# Side-chain swaps in an antibody Fv against bacterial acylphosphatase

The starting design is an antibody Fv modelled against the strands and a neighbouring helix of its target, a bacterial acylphosphatase.

Target sequence: MKRVRLLISGKVQGVWYRQSTLNKAREVGVTGTVKNLDDGRVEAEIQGSEAQVQSMINWCHTGPEHARVDHIDVEDLHLAHNETSFLIMR

Starting design: VH: EVKLVESGGGLVQPGGSLTLSCATSGFTFSYYDMYWVRQTPEKRLEWVAYIKAVINKIYYSDAVKGRFTISRDNAKNTLFLQMSRLKSEDTAVYYCARREFHGGLYWGQGTSVTVSS VL: DVVMTQTPLSLPVSLGDQASISCRSSQSIDPSDPKVSLHWYLQKPGQSPKLLIYKVSNRFSGVPDRFSGSGSGTDFTLKISRVEAEDLGVYFCSQSTIFGPYTFGGGTKLEIK

Modelled complex:
């Protein structure tokens, strides 16, 4: 089990990035959160197996059709206990 | 514990070649952009090359473009710098560095390269 | 290329003194811009550089609170409120971007008078 934080830079707000991430997270079977930041970035926290987390990171570099992902910072986090879903946060 | 351990440095003649390696442990190597940064005998710090975590986009400083090749092996958690046509100006301590989440660098211990006749 | 200019090049101090190191960038750096950042490193004798302050003013984990960073635009400052022996070494400022190279100041050697 692994948990990461992603900071996603580029044209990533107003392009369905958060909803697309949620849909992909449910498909892959990871838990966590995604939200827009005031500085124009998207922040995600993703928890799952190493393979699931890597799959999500790879997808986040592409994103939905109208997104342009310029850069992603990744940080290893401690596991969250009892997390059962993936949520869009405000 | 995060470790970055450089090796492969040494004394080489002008026009020669060396390959530097950076063995990494204590973190998920495939997640991080990786850098080579060098410190000259005058103690100036200069970036050399970097390779992004995903897509493997590669960038070189003008001083080394066309002579050096950066690469990574994610399966072996290793970063490489293949140096050719070495010049006296390339004499430096070469550091492997990991780009941190906030944009700072985490540095290895360095390996010394001396280009001298 | 962004040029980072540090002053002074050498800063002799007595233990317990306040110290101040200046870094000037050739291009403006907005601390709130996530695409561009300014950082400070300390290189102690015989060691590699270690991150001290990231994003202008944030102390890295384990860095004592006697270290503080500030600045905006082209002018940035690292202050040490009470210099201790473990603080001696060479301080570098650095600029990073998500698209570009790291550039470094020329260094400031903090040393005993």
């Amino acid at each position: 089990m692994k948990r990461v934080r992603l900071l996603i830079s580029g044209k990533v707000q107003g392009v369905w990035y958060r909803q697309s991430t949620l849909n992909k997270a449910r498909e892959v079977g990871v838990t966590g959160t995604v939200k827009n930041l005031d500085d124009g970035r998207v922040e995600a926290e993703i928890q799952g197996s190493e393979a699931q987390v890597q799959s999500m990171i790879n997808w986040c570099h592409t994103g939905p059709e109208h997104a342009r992902v310029d850069h992603i910072d990744v940080e290893d986090l401690h596991l969250a206990h009892n997390e059962t879903s993936f949520l869009i946060m405000r | 514990e995060v470790k970055l351990v450089e090796s492969g440095g040494g004394l080489v003649q002008p026009g020669g070649s060396l390959t530097l390696s950076c063995a990494t442990s204590g973190f998920t190597f495939s997640y991080y952009d990786m850098y080579w940064v060098r410190q000259t005998p005058e103690k100036r710090l200069e970036w050399v090359a970097y390779i992004k975590a995903v897509i493997n986009k590669i960038y070189y400083s003008d001083a080394v473009k066309g002579r050096f090749t950066i690469s990574r092996d994610n399966a072996k958690n290793t970063l490489f710098l293949q140096m050719s046509r070495l010049k006296s100006e390339d004499t430096a301590v070469y550091y492997c560095a990991r780009r941190e989440f906030h944009g700072g660098l985490y540095w290895g211990q360095g390996t010394s390269v001396t280009v001298s006749s | 290329d962004v040029v980072m200019t540090q002053t002074p090049l050498s800063l002799p101090v007595s233990l317990g003194d306040q110290a101040s190191i200046s870094c000037r960038s050739s291009q403006s750096i907005d601390p709130s811009d996530p695409k561009v950042s300014l950082h400070w490193y300390l290189q102690k004798p015989g060691q590699s550089p270690k991150l001290l302050i990231y994003k202008v003013s944030n102390r890295f984990s384990g860095v004592p609170d006697r270290f503080s960073g500030s600045g905006s635009g082209t002018d940035f400052t690292l202050k040490i409120s009470r210099v201790e022996a473990e603080d001696l070494g060479v301080y570098f400022c650095s600029q990073s971007t998500i698209f570009g190279p790291y550039t470094f100041g020329g260094g400031t050697k903090l040393e005993i008078k």

All structures and effects on binding described here are computed predictions, not laboratory measurements. Residues are numbered sequentially along each chain, not by an antibody convention.

In CDR-H1, heavy-chain Y31 rests on the target's V4, I57 and V74, while heavy-chain T28, S30 and Y32 hydrogen-bond to the target's K2, Q54 and D76, respectively. In CDR-H3, heavy-chain F101 lies across the strands and heavy-chain R99 forms a salt bridge with the target's D73. The light chain meets the target around D39, R41, D70 and H71.

Each step makes a swap in the parent sequence, meaning the best design so far, and is judged against it.

## Step 1: light-chain I98F

What is the predicted consequence of light-chain I98F for target engagement?

Result: Probably weaker engagement. The isoleucine, in CDR-L3, leans on the target's H71. With phenylalanine the complex cannot be placed reliably, so a poor fit for the larger ring is only a guess. Isoleucine stays.

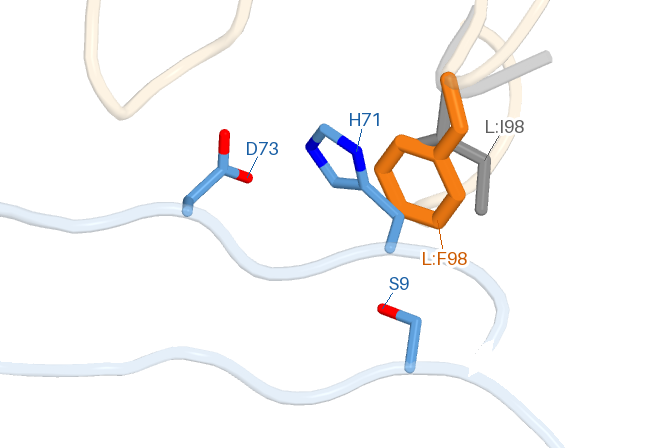
Light-chain I98F near the target's S9, H71 and D73, with the old side chain gray, the new one orange and target residues blue. Dashes in these pictures mark polar contacts in a single prediction; the text counts only contacts that most of the models share.

## Step 2: heavy-chain Y32F

Is the heavy-chain Y32F variant a weaker or stronger partner for the target?

Result: Much weaker, by prediction. The swap removes the hydroxyl from a CDR-H1 tyrosine that hydrogen-bonds to the target's D76, and no dependable pose remains. That suggests the bond matters, and tyrosine is kept.

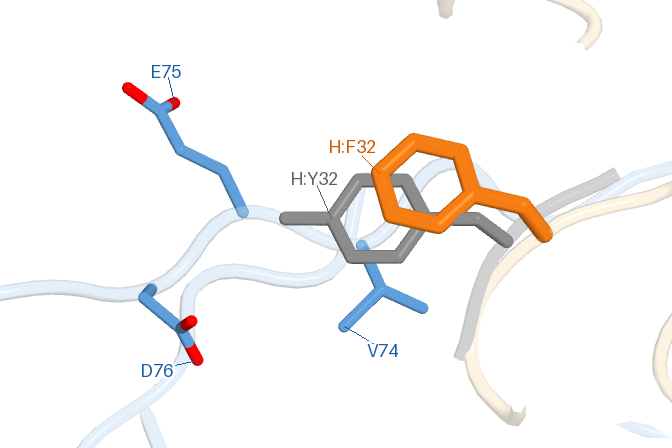
Heavy-chain Y32F beside the target's V74, E75 and D76.

## Step 3: heavy-chain Y31W

What does heavy-chain Y31W do to affinity for the target?

Result: It sharply lowers predicted affinity. Tyrosine sits on the hydrophobic patch formed by the target's V4, I57 and V74. Tryptophan may be too bulky for that spot, though its placement is too uncertain to tell. The swap is dropped.

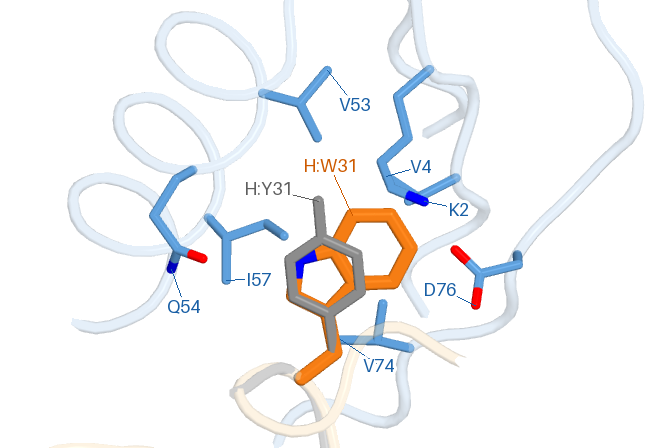
Heavy-chain Y31W laid onto the parent's pose, with target residues including V4, I57 and V74.

## Step 4: heavy-chain F101Y

Good or bad for binding: heavy-chain F101Y?

Result: Very bad, as modelled. The phenylalanine covers the target's R5, L7, D73, V74 and E75, whereas the variant finds no convincing position. Perhaps the added hydroxyl would be buried without a partner. Phenylalanine remains.

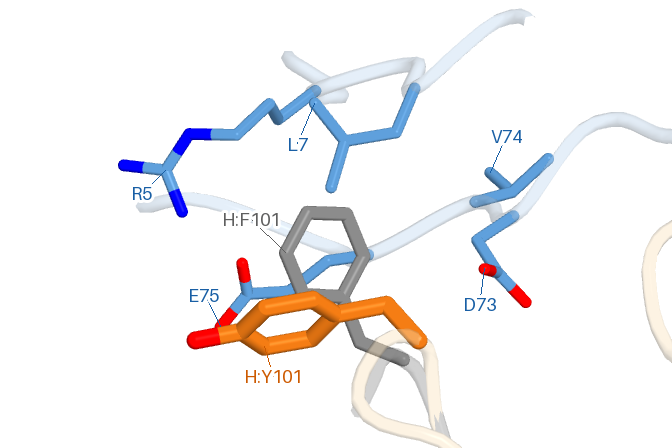
Heavy-chain F101Y laid onto the parent's pose, with the target's R5, L7, D73, V74 and E75.

## Step 5: light-chain I98L

Is light-chain I98L a gain, a loss or a wash?

Result: A large predicted loss. Leucine only shifts the branch point of the side chain touching the target's H71, yet the binding arrangement becomes uncertain. The contacts do not explain so large an effect. The parent sequence stands.

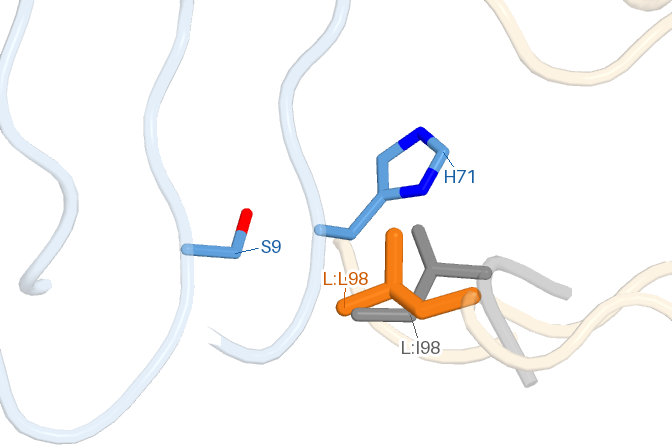
Light-chain I98L near the target's S9 and H71.

## Step 6: heavy-chain T28Y

Is heavy-chain T28Y predicted to improve on the parent sequence?

Result: No, it falls far behind. The small CDR-H1 threonine hydrogen-bonds to the target's K2. Tyrosine holds its hydroxyl much farther out, which plausibly spoils that geometry, but there is no trustworthy pose to check. Threonine stays.

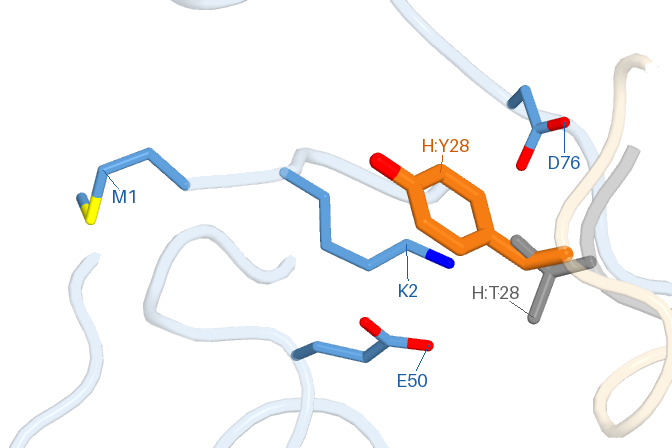
Heavy-chain T28Y with the target's M1, K2, E50 and D76.

## Step 7: heavy-chain D33L

How is heavy-chain D33L expected to affect target engagement?

Result: Probably little change. Aspartate and leucine alike only graze the target's H71 from this CDR-H1 position, and heavy-chain K52 loses its hydrogen bond to that histidine. Trading charge for a hydrophobic group brings no evident benefit, so the swap is not kept.

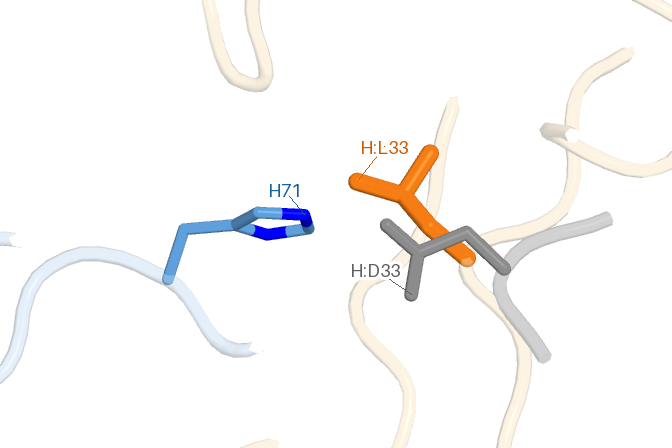
Heavy-chain D33L beside the target's H71.

## Step 8: light-chain P34L

Does light-chain P34L make a weaker or stronger partner?

Result: Weaker, the prediction suggests. The CDR-L1 proline lies against the target's D39 and R41, while the leucine variant has no clear placement. Proline's rigid ring may help shape this loop, and it is retained.

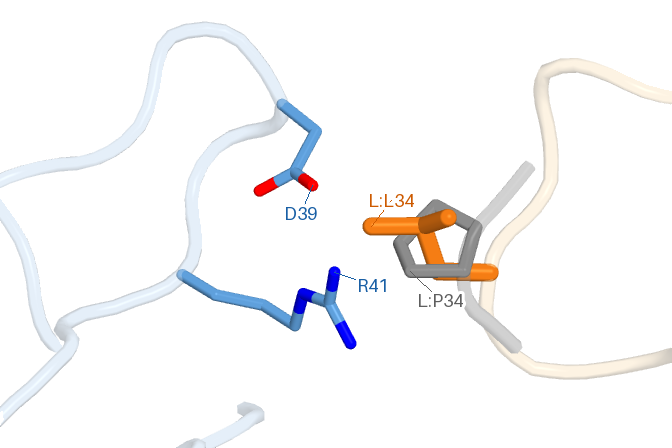
Light-chain P34L with the target's D39 and R41.

## Step 9: light-chain K35Y

What happens to affinity with light-chain K35Y?

Result: Predicted affinity rises. The lysine, in CDR-L1, makes no lasting contact with the target, but tyrosine settles against the target's S9. A flat ring probably offers a better packing surface than a flexible, charged chain. K35Y joins the parent sequence.

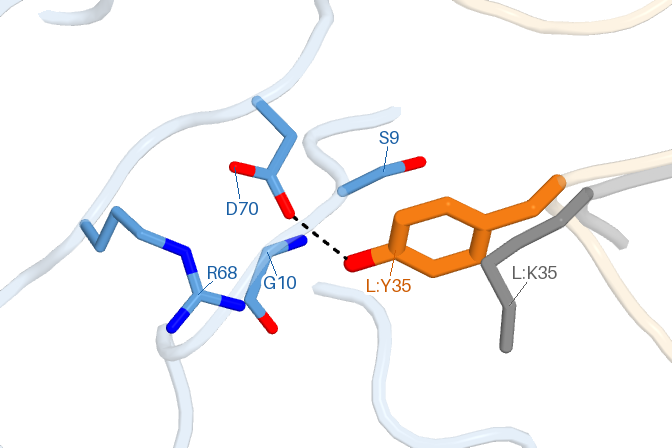
Light-chain K35Y with the target's S9, G10, R68 and D70.

## Step 10: heavy-chain Y31R

Is heavy-chain Y31R good or bad for binding?

Result: Very bad, by prediction. In the current parent, the tyrosine contacts the target's V4, Q54, I57 and V74. Arginine yields no reliable complex, possibly because a charge is costly on this largely nonpolar surface. Tyrosine stays.

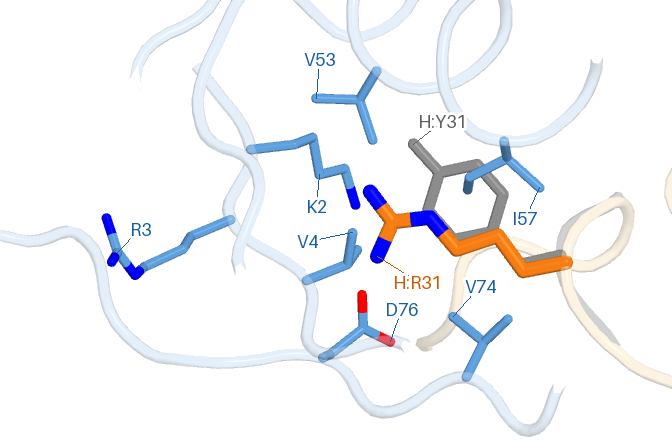
Heavy-chain Y31R laid onto the parent's pose, with target residues including V4, V53, I57 and V74.

## Step 11: heavy-chain R99V

Gain, loss or wash: heavy-chain R99V?

Result: A heavy computed loss. Arginine lies against the target's H71, hydrogen-bonds to it and pairs with the target's negatively charged D73. Short, nonpolar valine can supply neither polar interaction, which may be why its pose is unresolved. The swap is discarded.

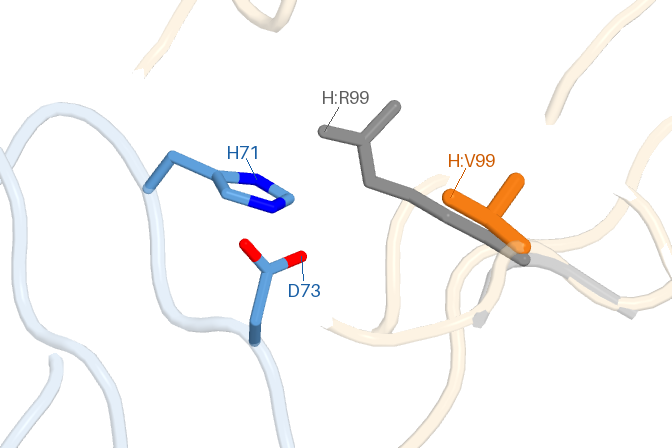
Heavy-chain R99V laid onto the parent's pose, with the target's H71 and D73.

## Step 12: heavy-chain Y31D

Is the heavy-chain Y31D variant expected to be an improvement?

Result: No, a major setback is predicted. Aspartate replaces the ring on the target's V4, I57 and V74 with a small charged group, and the docking becomes doubtful. This patch seems to suit neither sign of charge. The parent sequence is unchanged.

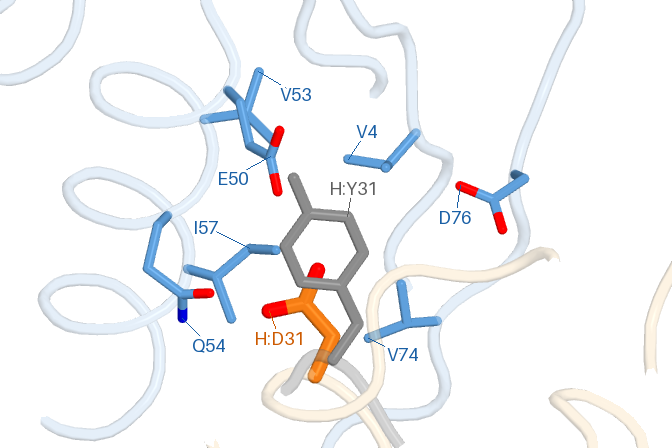
Heavy-chain Y31D laid onto the parent's pose, with target residues including V4, E50, I57 and V74.

## Step 13: light-chain I98D

What does the prediction say about target engagement with light-chain I98D?

Result: Probably stronger engagement. Aspartate gives up isoleucine's contact with the target's H71 and makes no consistent one itself. However, neighbouring light-chain F99 gains packing against the target's S9 and H71, so the benefit may come indirectly, through the way CDR-L3 settles. I98D is carried forward.

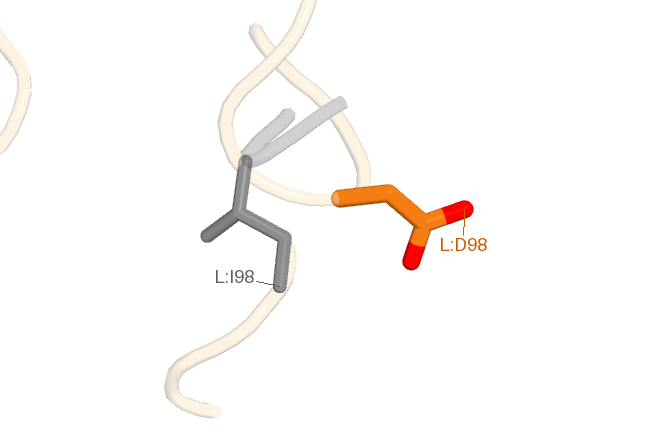
Light-chain I98D, with the old binder laid onto the new pose and no target residue near enough to draw.

## Step 14: heavy-chain R99Q

Is the heavy-chain R99Q variant a stronger or weaker partner?

Result: Far weaker, it appears from the model. Glutamine can form hydrogen bonds but cannot reproduce arginine's salt bridge to the target's D73, and no credible pose emerges. Together with the valine result, this points to a need for positive charge, reach or both. Arginine remains.

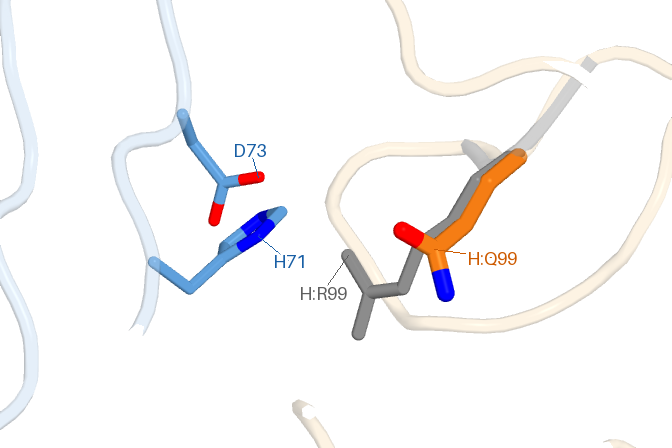
Heavy-chain R99Q laid onto the parent's pose, with the target's H71 and D73.

## Step 15: light-chain F99W

What does light-chain F99W do to affinity?

Result: It greatly lowers expected affinity. Both rings contact the target's S9, D70 and H71 from CDR-L3. With tryptophan, though, light-chain Y35 loses the hydrogen bond and packing it has with the target's D70 in the parent. The larger ring may disturb that tyrosine, and the swap is dropped.

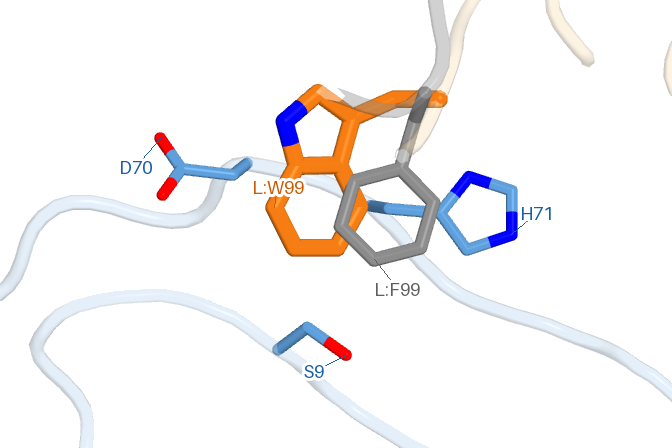
Light-chain F99W with the target's S9, D70 and H71.

## Step 16: heavy-chain D33N

Good or bad for binding: heavy-chain D33N?

Result: Very good, as computed. Where aspartate merely brushes the target's H71, asparagine hydrogen-bonds to the backbone of the target's I72. Its amide can donate a hydrogen bond, unlike the side chains of aspartate and leucine, which probably explains the difference.

Elsewhere, heavy-chain T28 gains packing and a hydrogen bond with the target's E50, and heavy-chain Y31 bonds to that residue's backbone. Light-chain F99 loses its contacts with the target's S9 and H71. D33N enters the parent sequence.

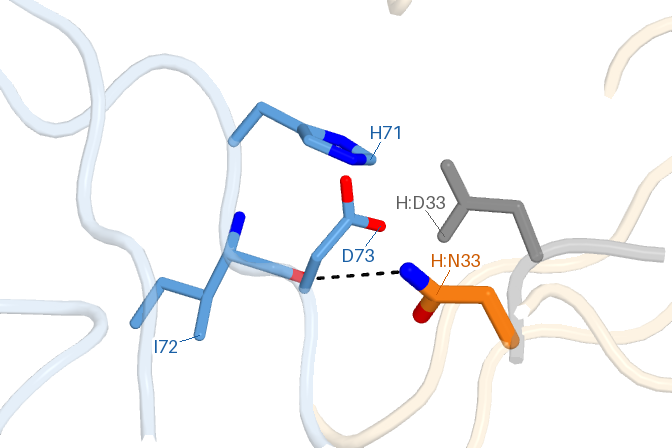
Heavy-chain D33N with the target's H71, I72 and D73.

## Step 17: heavy-chain Y31F

Does heavy-chain Y31F come out as a gain, a loss or a wash?

Result: A predicted wash. Phenylalanine keeps the packing on the target's V4, V53, Q54, I57 and V74 but lacks the bond to the backbone of the target's E50. Heavy-chain T28 also loses its bond to that glutamate, and heavy-chain Y32 its contact with the target's E75. The ring seems to matter more than the hydroxyl. Tyrosine is kept.

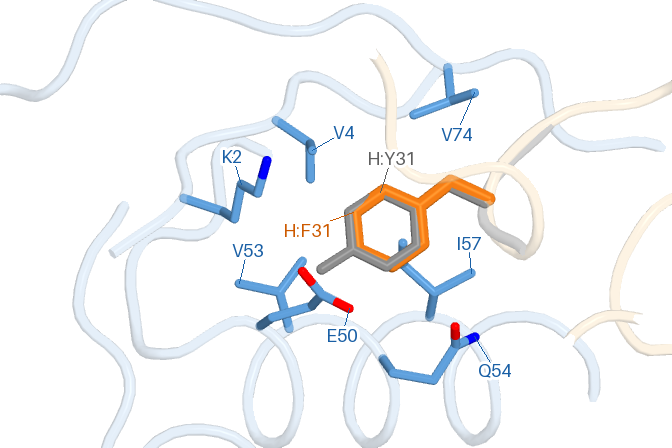
Heavy-chain Y31F among target residues including V4, E50, V53, Q54, I57 and V74.

## Step 18: light-chain D98I

Is light-chain D98I, which restores the original residue, predicted to improve on the parent sequence?

Result: No, they are roughly equal. Aspartate now touches the target's H71 but lies near the like-charged target D73. Isoleucine removes that charge and contacts the target's D70 and H71, while light-chain P34 loses its backbone hydrogen bond to the target's R41. These effects may cancel, and aspartate's earlier advantage seems to depend on context. Aspartate stays.

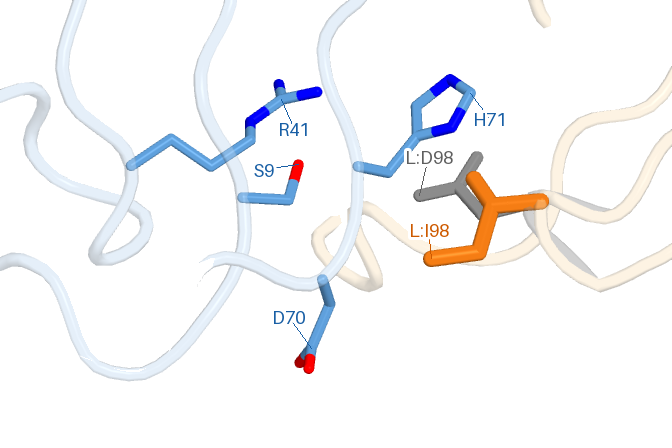
Light-chain D98I with the target's S9, R41, D70 and H71.

## Heavy-chain D33N + light-chain K35Y + light-chain I98D

The best design overall carries these three swaps. It is predicted to engage the target far better than the starting design, with a confidently modelled interface.

Final sequence: VH: EVKLVESGGGLVQPGGSLTLSCATSGFTFSYYNMYWVRQTPEKRLEWVAYIKAVINKIYYSDAVKGRFTISRDNAKNTLFLQMSRLKSEDTAVYYCARREFHGGLYWGQGTSVTVSS VL: DVVMTQTPLSLPVSLGDQASISCRSSQSIDPSDPYVSLHWYLQKPGQSPKLLIYKVSNRFSGVPDRFSGSGSGTDFTLKISRVEAEDLGVYFCSQSTDFGPYTFGGGTKLEIK

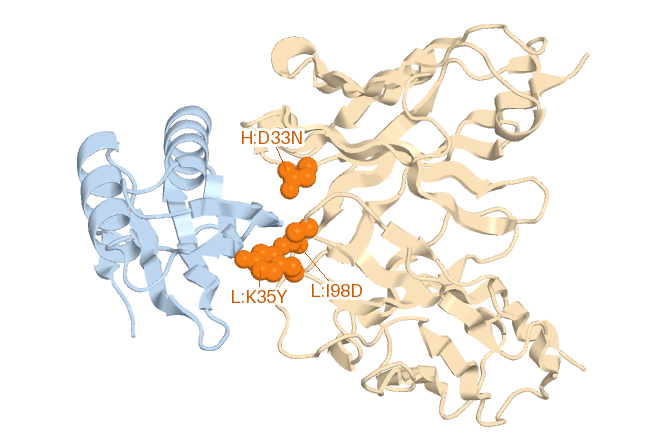
The whole final complex, with the target pale blue, the binder pale orange and side chains that differ from the start as orange spheres.

## What does this target want from a binder?

The predictions favor an interface carried by CDR-H1 and CDR-H3. On the heavy chain, that means tyrosine or phenylalanine at 31 for the target's hydrophobic patch, phenylalanine at 101 across the strands, and arginine at 99 for the target's H71 and D73. Hydrogen bonds surround these anchors: heavy-chain T28 reaches the target's K2 and E50, heavy-chain Y32 the target's D76, and heavy-chain N33, the largest predicted gain, the backbone of the target's I72.

On the light chain, the predictions favor proline at 34, phenylalanine over tryptophan at 99, and tyrosine at 35, which ends up contacting the target's S9, G10 and D70. Light-chain position 98 takes aspartate or isoleucine about equally in the final design, whereas leucine and phenylalanine fare worse in the starting one.

They disfavor charge or extra bulk at heavy-chain 31, tyrosine at heavy-chain 28, and loss of the arginine at heavy-chain 99. Even a hydroxyl has to be judged by its site: in these models it is needed at heavy-chain 32, optional at heavy-chain 31 and best avoided at heavy-chain 101.